Client: A loop proline stands out at this site, close to a strand bearing an isoleucine and an alanine. The target is a DUF3168 domain-containing protein, and the binder is a small helical design.

The target sequence is MARKGLTQIELEMYAALEELMGNTIKGTFYPSEVRPLEATTEDAVLTVSNATADQIQEGRARLNIYVPDINNGGESLVPDKGRLAELEAITDTVVEKLNEADTAYTFDLFQATATIAVPGKSEHFVNIGIHFKLATFSN

The starting binder is SLLDDFMEFLSQYYQASEVQKIYDKLMDDGVDEDDFDDIIELMIKNFPGAFTPEMYEEFKEFLEER

Structure prediction before any mutation:
Amino acid sequence: MARKGLTQIELEMYAALEELMGNTIKGTFYPSEVRPLEATTEDAVLTVSNATADQIQEGRARLNIYVPDINNGGESLVPDKGRLAELEAITDTVVEKLNEADTAYTFDLFQATATIAVPGKSEHFVNIGIHFKLATFSN
Amino acid sequence: SLLDDFMEFLSQYYQASEVQKIYDKLMDDGVDEDDFDDIIELMIKNFPGAFTPEMYEEFKEFLEER
Repeated sequence: MARKGLTQIELEMYAALEELMGNTIKGTFYPSEVRPLEATTEDAVLTVSNATADQIQEGRARLNIYVPDINNGGESLVPDKGRLAELEAITDTVVEKLNEADTAYTFDLFQATATIAVPGKSEHFVNIGIHFKLATFSN
Repeated sequence: SLLDDFMEFLSQYYQASEVQKIYDKLMDDGVDEDDFDDIIELMIKNFPGAFTPEMYEEFKEFLEER
């Protein structure tokens, strides 16, 4: 197996999840840094955050699924807890799809899936924390 | 600075524009850039729900690896 750059890893993970995201979210599945700041739709963003290059290349990725807050009959918007719970529940399927992509990778979770508020915006995101390993060889 | 490390950590969760928004607010509040407790307290005060207990533990681990 050979080392891969972080962009290549991101692209491969994005491709592996593209069908699942297209069948799950109401909006758009983006690679890192592409979702517009002012977006208000239910979008997903995949980011590969770090990698070490010891005997095994391993690192972390995060799948963020953004859910707009809703009017639940009150004067202010609140988290869409029903939708957030549905999206949190796809965690095992995400990991399954990544591992089914028949790659040199092993994927698992490094944390419990959680909901995080977006600063200064009426939305929350489901954060799925993915750990990957790829065996590499170096001189 | 410790604040720079915190911004680098947050970039694992947030898009660059979101990280910048957090940074700008903390600086506007006069955060002590090298005071761990000040950074965390202002983050939680200004952005409820945006920095979870799990993220707090992850940030401590992030700092230990540096």

Consultant: All the structures and binding outcomes here are model predictions, not measurements. Each step is compared with the reference, the best design up to that point.

Client: What does Y14A/E18D do to the starting binder?

Consultant: Computed binding goes down sharply, and the complex cannot be placed reliably. The binder's Tyr14, in a loop, normally rests against target Ile116, Pro119 and Phe125 and hydrogen-bonds to the backbone of Ala117. Alanine probably leaves that hydrophobic patch uncovered. Binder Glu18, in helix 2, lies near the target's like-charged Glu123, and aspartate keeps that charge.

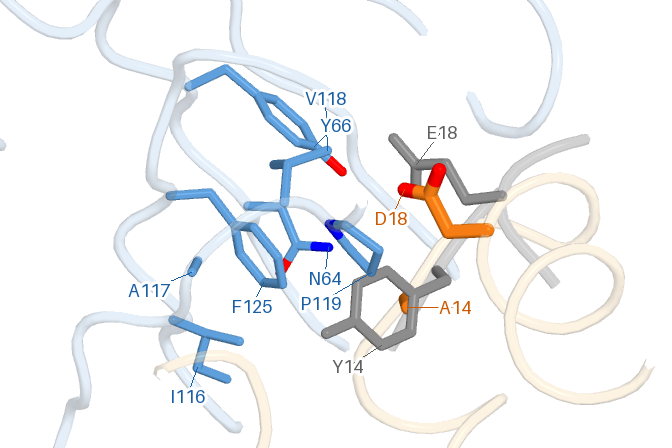
Y14A/E18D is shown with target Ile116, Pro119 and Phe125, with old side chains gray, new ones orange and target residues blue. Each close-up shows one of several predicted models, with close polar atoms joined by dashes; the text counts only contacts that most of the models share.

Client: And Y14F/E18R?

Consultant: It is predicted to impair binding severely, again with no dependable pose. Phenylalanine keeps the ring but lacks the hydroxyl, while arginine reverses the charge near target Glu123. That reversal looks attractive on paper, but this pair cannot tell us which mutation causes the trouble.

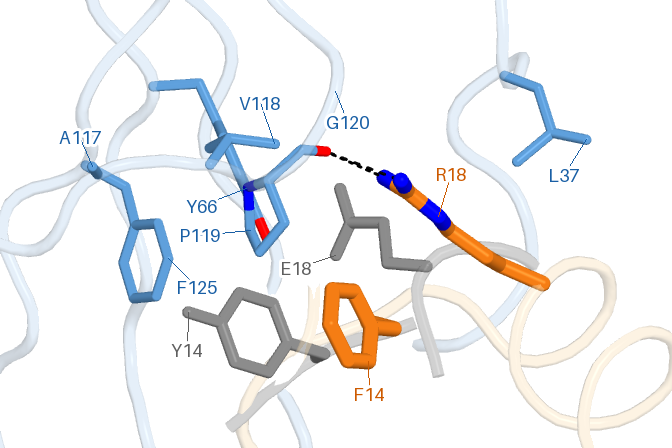
Y14F/E18R is shown with target Leu37, Val118, Pro119 and Phe125.

Client: What about Y14F/K21E/E54D?

Consultant: Computed binding goes up, making this the reference. Binder Phe14 loses the hydrogen bond to target Ala117 but still covers Ile116, Pro119 and Phe125, and binder Glu18 now leans on target Val118. The binder's position 21 only grazes the target, and 54 has no lasting contact. No single mutation can take the credit, but the hydroxyl appears dispensable, which casts suspicion on the earlier Arg18.

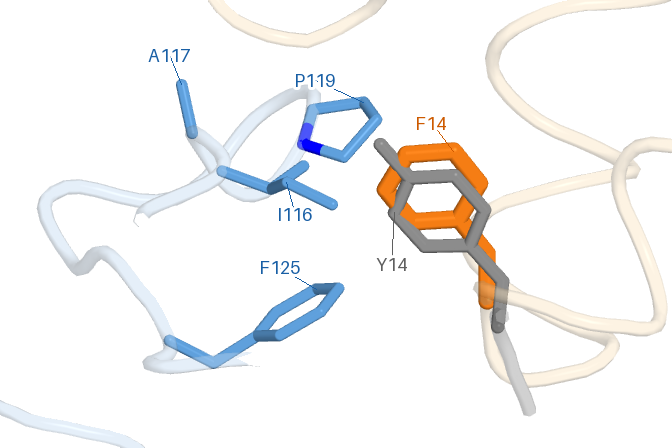
Y14F is shown with target Ile116, Ala117, Pro119 and Phe125.

Client: How does Y13F/M55W fare?

Consultant: A large fall in computed binding follows, with no reliable arrangement of the chains. Binder Tyr13, in helix 1, lies against target Arg62, Ile116 and Asn127, with a backbone hydrogen bond involving Asn64. Binder Met55, in helix 4, also touches Ile116. The hydroxyl may matter beside those polar residues, or a rigid tryptophan may not fit where flexible methionine does.

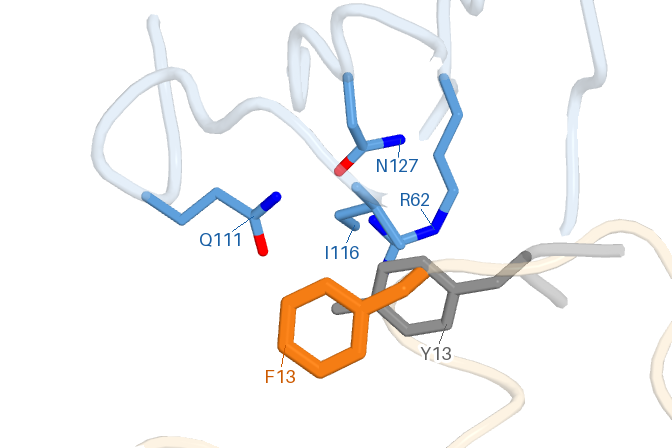
Y13F is shown with target Arg62, Gln111, Ile116 and Asn127.

Client: What happens with Y13W/E18L?

Consultant: Binding is predicted to be badly impaired, and the pose is too uncertain to read. Tryptophan may be the wrong shape for the space binder Tyr13 fills by target Arg62 and Ile116. Leucine also takes the charge off binder position 18, next to target Val118, so either could contribute.

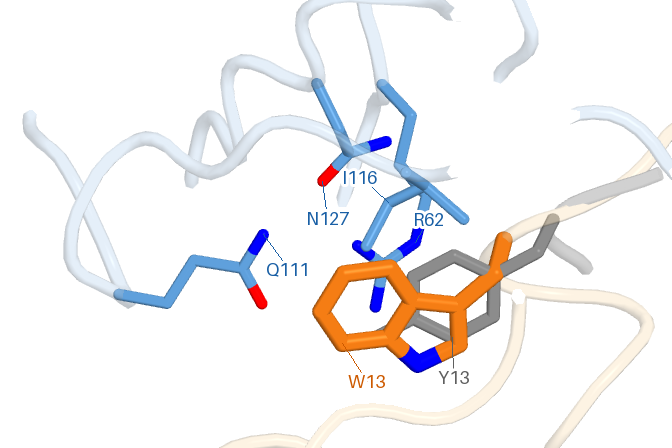
Y13W is shown with target Arg62, Gln111, Ile116 and Asn127.

Client: And F14W/E21S/I22V?

Consultant: Computed binding goes down steeply, though the contacts explain little. Binder Trp14 meets the same target residues as phenylalanine, Val22 still touches target Pro119, and Ser21 gives up only a glancing contact. The larger ring or the shorter valine may fit less snugly.

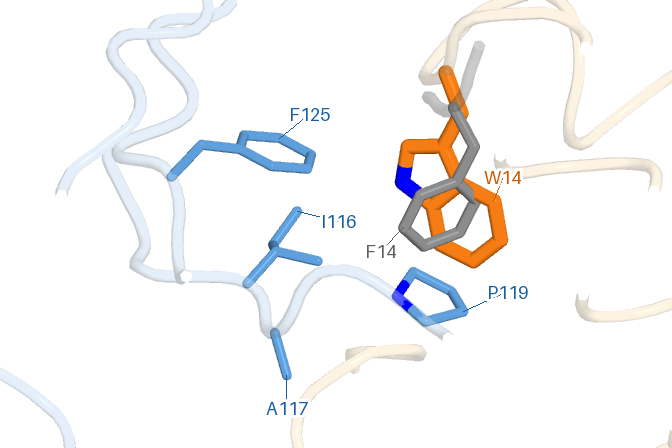
F14W is shown with target Ile116, Ala117, Pro119 and Phe125.

Client: What comes of E18T/A50S?

Consultant: The pair is predicted to improve binding and is carried forward. In a binder loop, Ala50 merely rests on target Ala117, whereas Ser50 hydrogen-bonds to its backbone and touches Pro119. Binder Thr18 trades target Val118 for Pro119 and sheds a negative charge. Elsewhere, binder Gln12 bonds to target Arg62 and binder Gln15 to the backbone of target Arg35, while Met55 leaves Ile116. Small hydroxyl side chains plausibly suit this mix of nonpolar surface and available backbone.

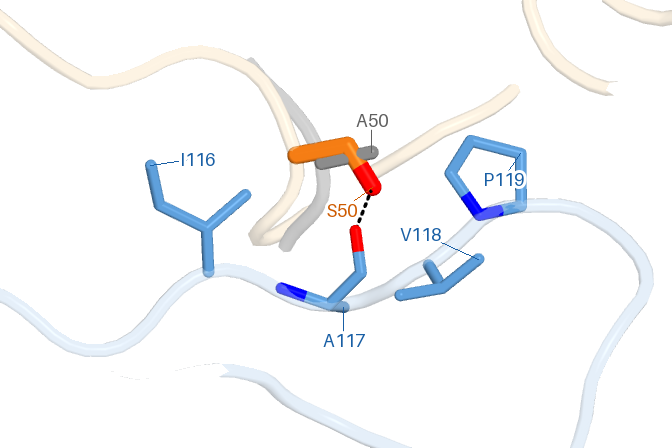
A50S is shown with target Ile116, Ala117, Val118 and Pro119.

Client: What about T18D/K25L/S50V?

Consultant: Down goes computed binding, by a wide margin. Binder Val50 touches target Ala117 and Pro119 but has no hydroxyl to bond with. Hydrogen bonds from binder Gln12 and Gln15 disappear too, as does a salt bridge from binder Glu58 to target Arg60. Binder Asp18 gains a salt bridge with target Lys121, which evidently does not compensate. Position 25 stays clear of the target.

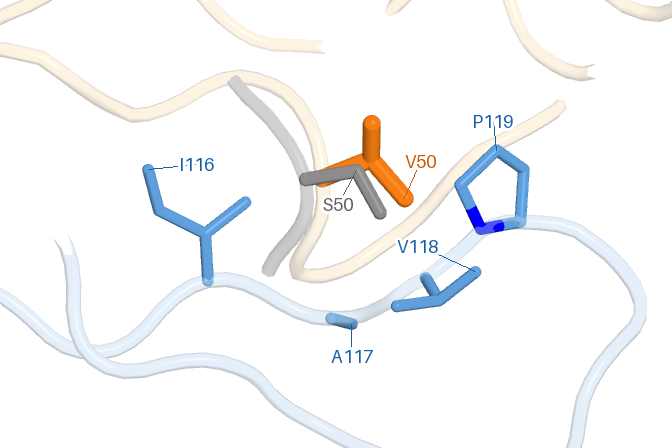
S50V is shown with target Ile116, Ala117, Val118 and Pro119.

Client: And F14E/G49A?

Consultant: These are predicted to impair binding greatly, leaving no trustworthy pose. Glutamate puts a charge where binder Phe14 covers hydrophobic surface. Binder Gly49 makes a backbone-to-backbone hydrogen bond with target Ala117, and even a methyl group could crowd that approach or alter the loop's shape.

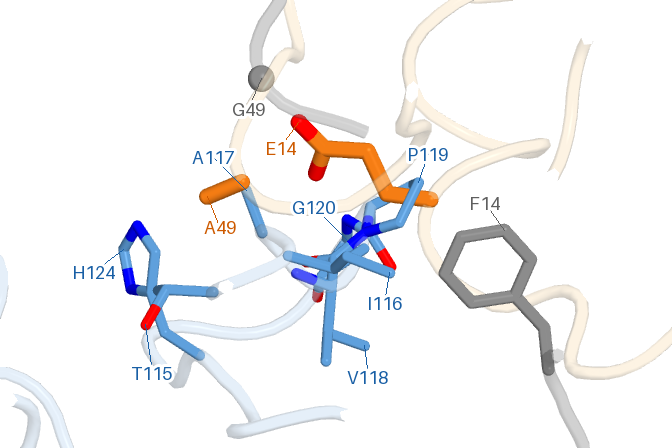
F14E/G49A is laid onto the earlier design's pose, beside target Ile116, Ala117, Val118 and Pro119.

Client: How about Y13W/D54W?

Consultant: Computed binding goes down heavily. In this reference, binder Tyr13 also hydrogen-bonds to target Gln111. Trp13 loses that bond and the contact with Ile116, and neighboring Gln12 lets go of target Arg62. Binder Trp54 gains contact with target Phe110 and Gln111, without rescuing the design. Tryptophan at 13 has now fared poorly with different partners, suggesting that tyrosine fits better.

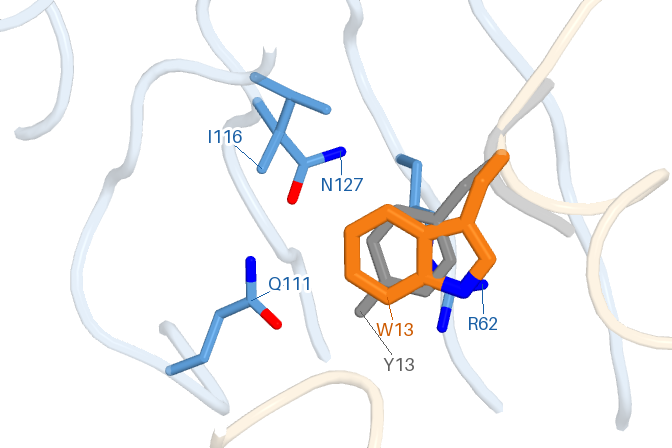
Y13W is shown among target Arg62, Gln111, Ile116 and Asn127.

Client: What does F14L/S17Q do?

Consultant: The predicted result is much weaker binding. Binder Leu14 keeps target Phe125 but no longer reaches Ile116 or Pro119, while binder position 17 touches target Leu37 either way. Being hydrophobic seems insufficient at 14, where a broad, flat ring spans more of the patch.

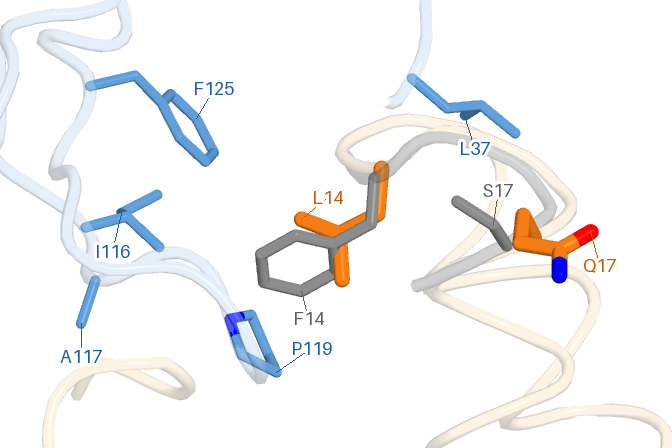
F14L/S17Q is shown with target Leu37, Ile116, Pro119 and Phe125.

Client: And Q12M/E21G?

Consultant: This step is predicted to improve binding, so it becomes the reference. Binder Met12 gives up glutamine's hydrogen bond to target Arg62 but still lies against it. Gly21 has no lasting contact, and binder Ser17 leaves target Leu37. The contacts do not explain the gain. Methionine may suit the nonpolar stem of arginine, or removing Glu21's charge may help.

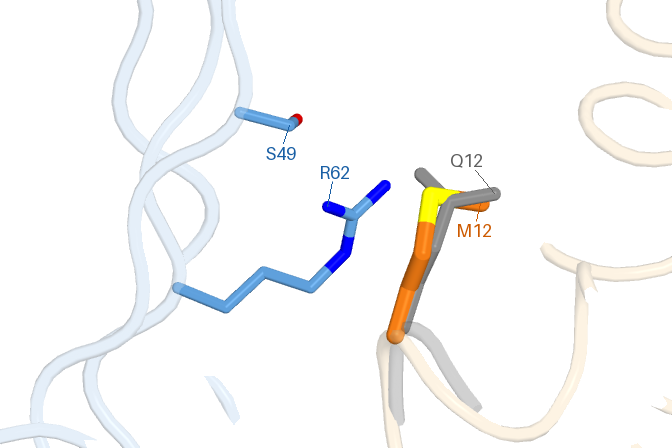
Q12M is shown with target Ser49 and Arg62.

Client: What about Q15F/D54E?

Consultant: Computed binding goes down, though less drastically than in the earlier losses. Binder Phe15 exchanges glutamine's hydrogen bond to the backbone of target Arg35 for contact with Leu37. Binder Glu54 settles against target Ala112, and Tyr13 loses its backbone bond with target Asn64. The added packing apparently does not repay the lost polar contacts.

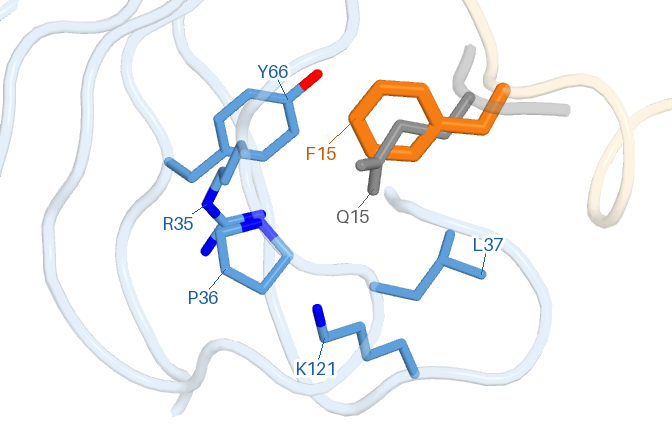
Q15F is shown with target Arg35, Pro36 and Leu37.

Client: How does F14Y/F47M/P48A turn out?

Consultant: It is predicted to impair binding substantially. Binder Tyr14 regains its hydrogen bond to target Ala117, Met47 touches target Pro119 as phenylalanine did, and Ala48 loses only a faint contact. The contacts offer no clear cause. Tyrosine at 14 supports a pose in the starting binder, so losing the ring at 47 or the loop-stiffening proline at 48 may matter more.

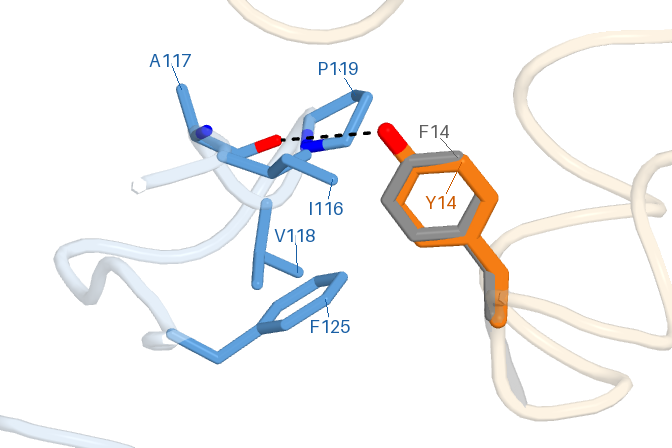
F14Y is shown with target Ile116, Ala117, Pro119 and Phe125.

Client: And F14R/I22Y?

Consultant: Computed binding goes far down, and no convincing pose emerges. Arginine brings a charge into the hydrophobic patch that binder Phe14 covers, while tyrosine adds bulk where binder Ile22 meets target Pro119. Either could disrupt the fit.

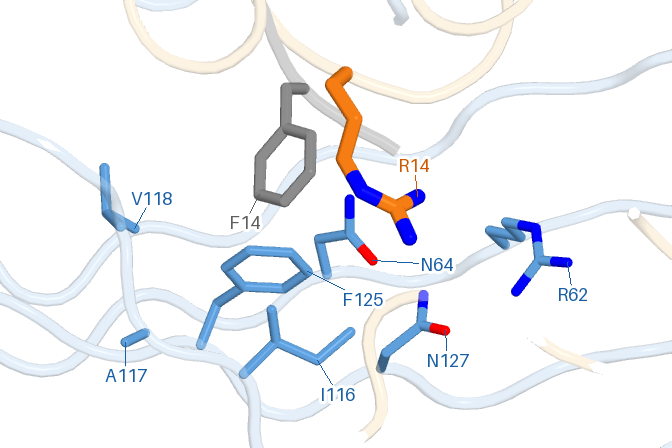
F14R is shown with target Arg62, Ile116, Ala117 and Phe125.

Client: What happens with D54Q/E58D?

Consultant: A large drop in computed binding results. Binder Glu58, in helix 4, forms salt bridges with target Arg60 and Arg62, whereas Asp58 only brushes Gln111. Binder Glu61 also loses its bridge to Arg60, and Gln15 its bond to target Arg35. Aspartate has the same charge but probably too little reach, although Gln54, which loses a faint contact, may share responsibility.

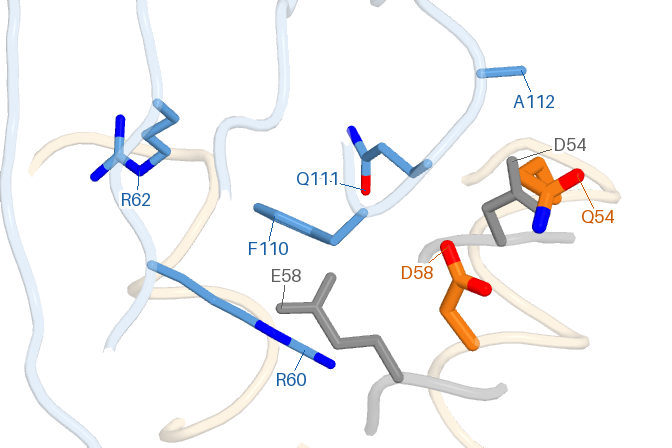
D54Q/E58D is shown with target Arg60, Arg62, Phe110, Gln111 and Ala112.

Client: Which design comes out best overall?

Consultant: The reference reached with Q12M/E21G, which has a confidently modelled interface and far better computed binding than the start. In all, it carries Q12M/Y14F/E18T/K21G/A50S/E54D.

Its sequence is SLLDDFMEFLSMYFQASTVQGIYDKLMDDGVDEDDFDDIIELMIKNFPGSFTPDMYEEFKEFLEER

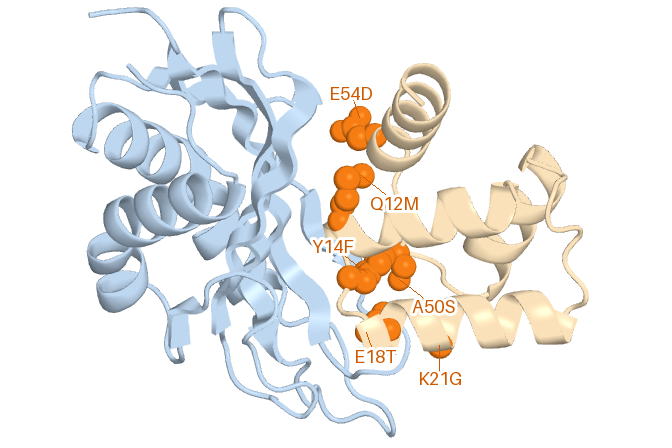
The whole final complex is shown with the target pale blue, the binder pale orange and side chains that differ from the start as orange spheres.

Client: So what does this target want from a binder?

Consultant: The predictions favor neighboring aromatic rings on the binder: Tyr13 against target Arg62, Ile116 and Asn127, bonding to Gln111, and Phe14 across target Ile116, Pro119 and Phe125. Binder Thr18, Ile22 and Phe47 gather around Pro119, while small Gly49 and Ser50 hydrogen-bond to the backbone of target Ala117. Binder Met12 lies along target Arg62, Gln15 bonds to the backbone of target Arg35, and the long acidic side chains of Glu58 and Glu61 reach the target's arginines at 60 and, for Glu58, 62.

With the caveat that mutations are always judged in combination, the predictions disfavor tryptophan at binder positions 13 and 14, small, aliphatic or charged residues at 14, a shorter acid at 58, and trading the hydrogen bonds at 15 and 50 for extra hydrophobic contact.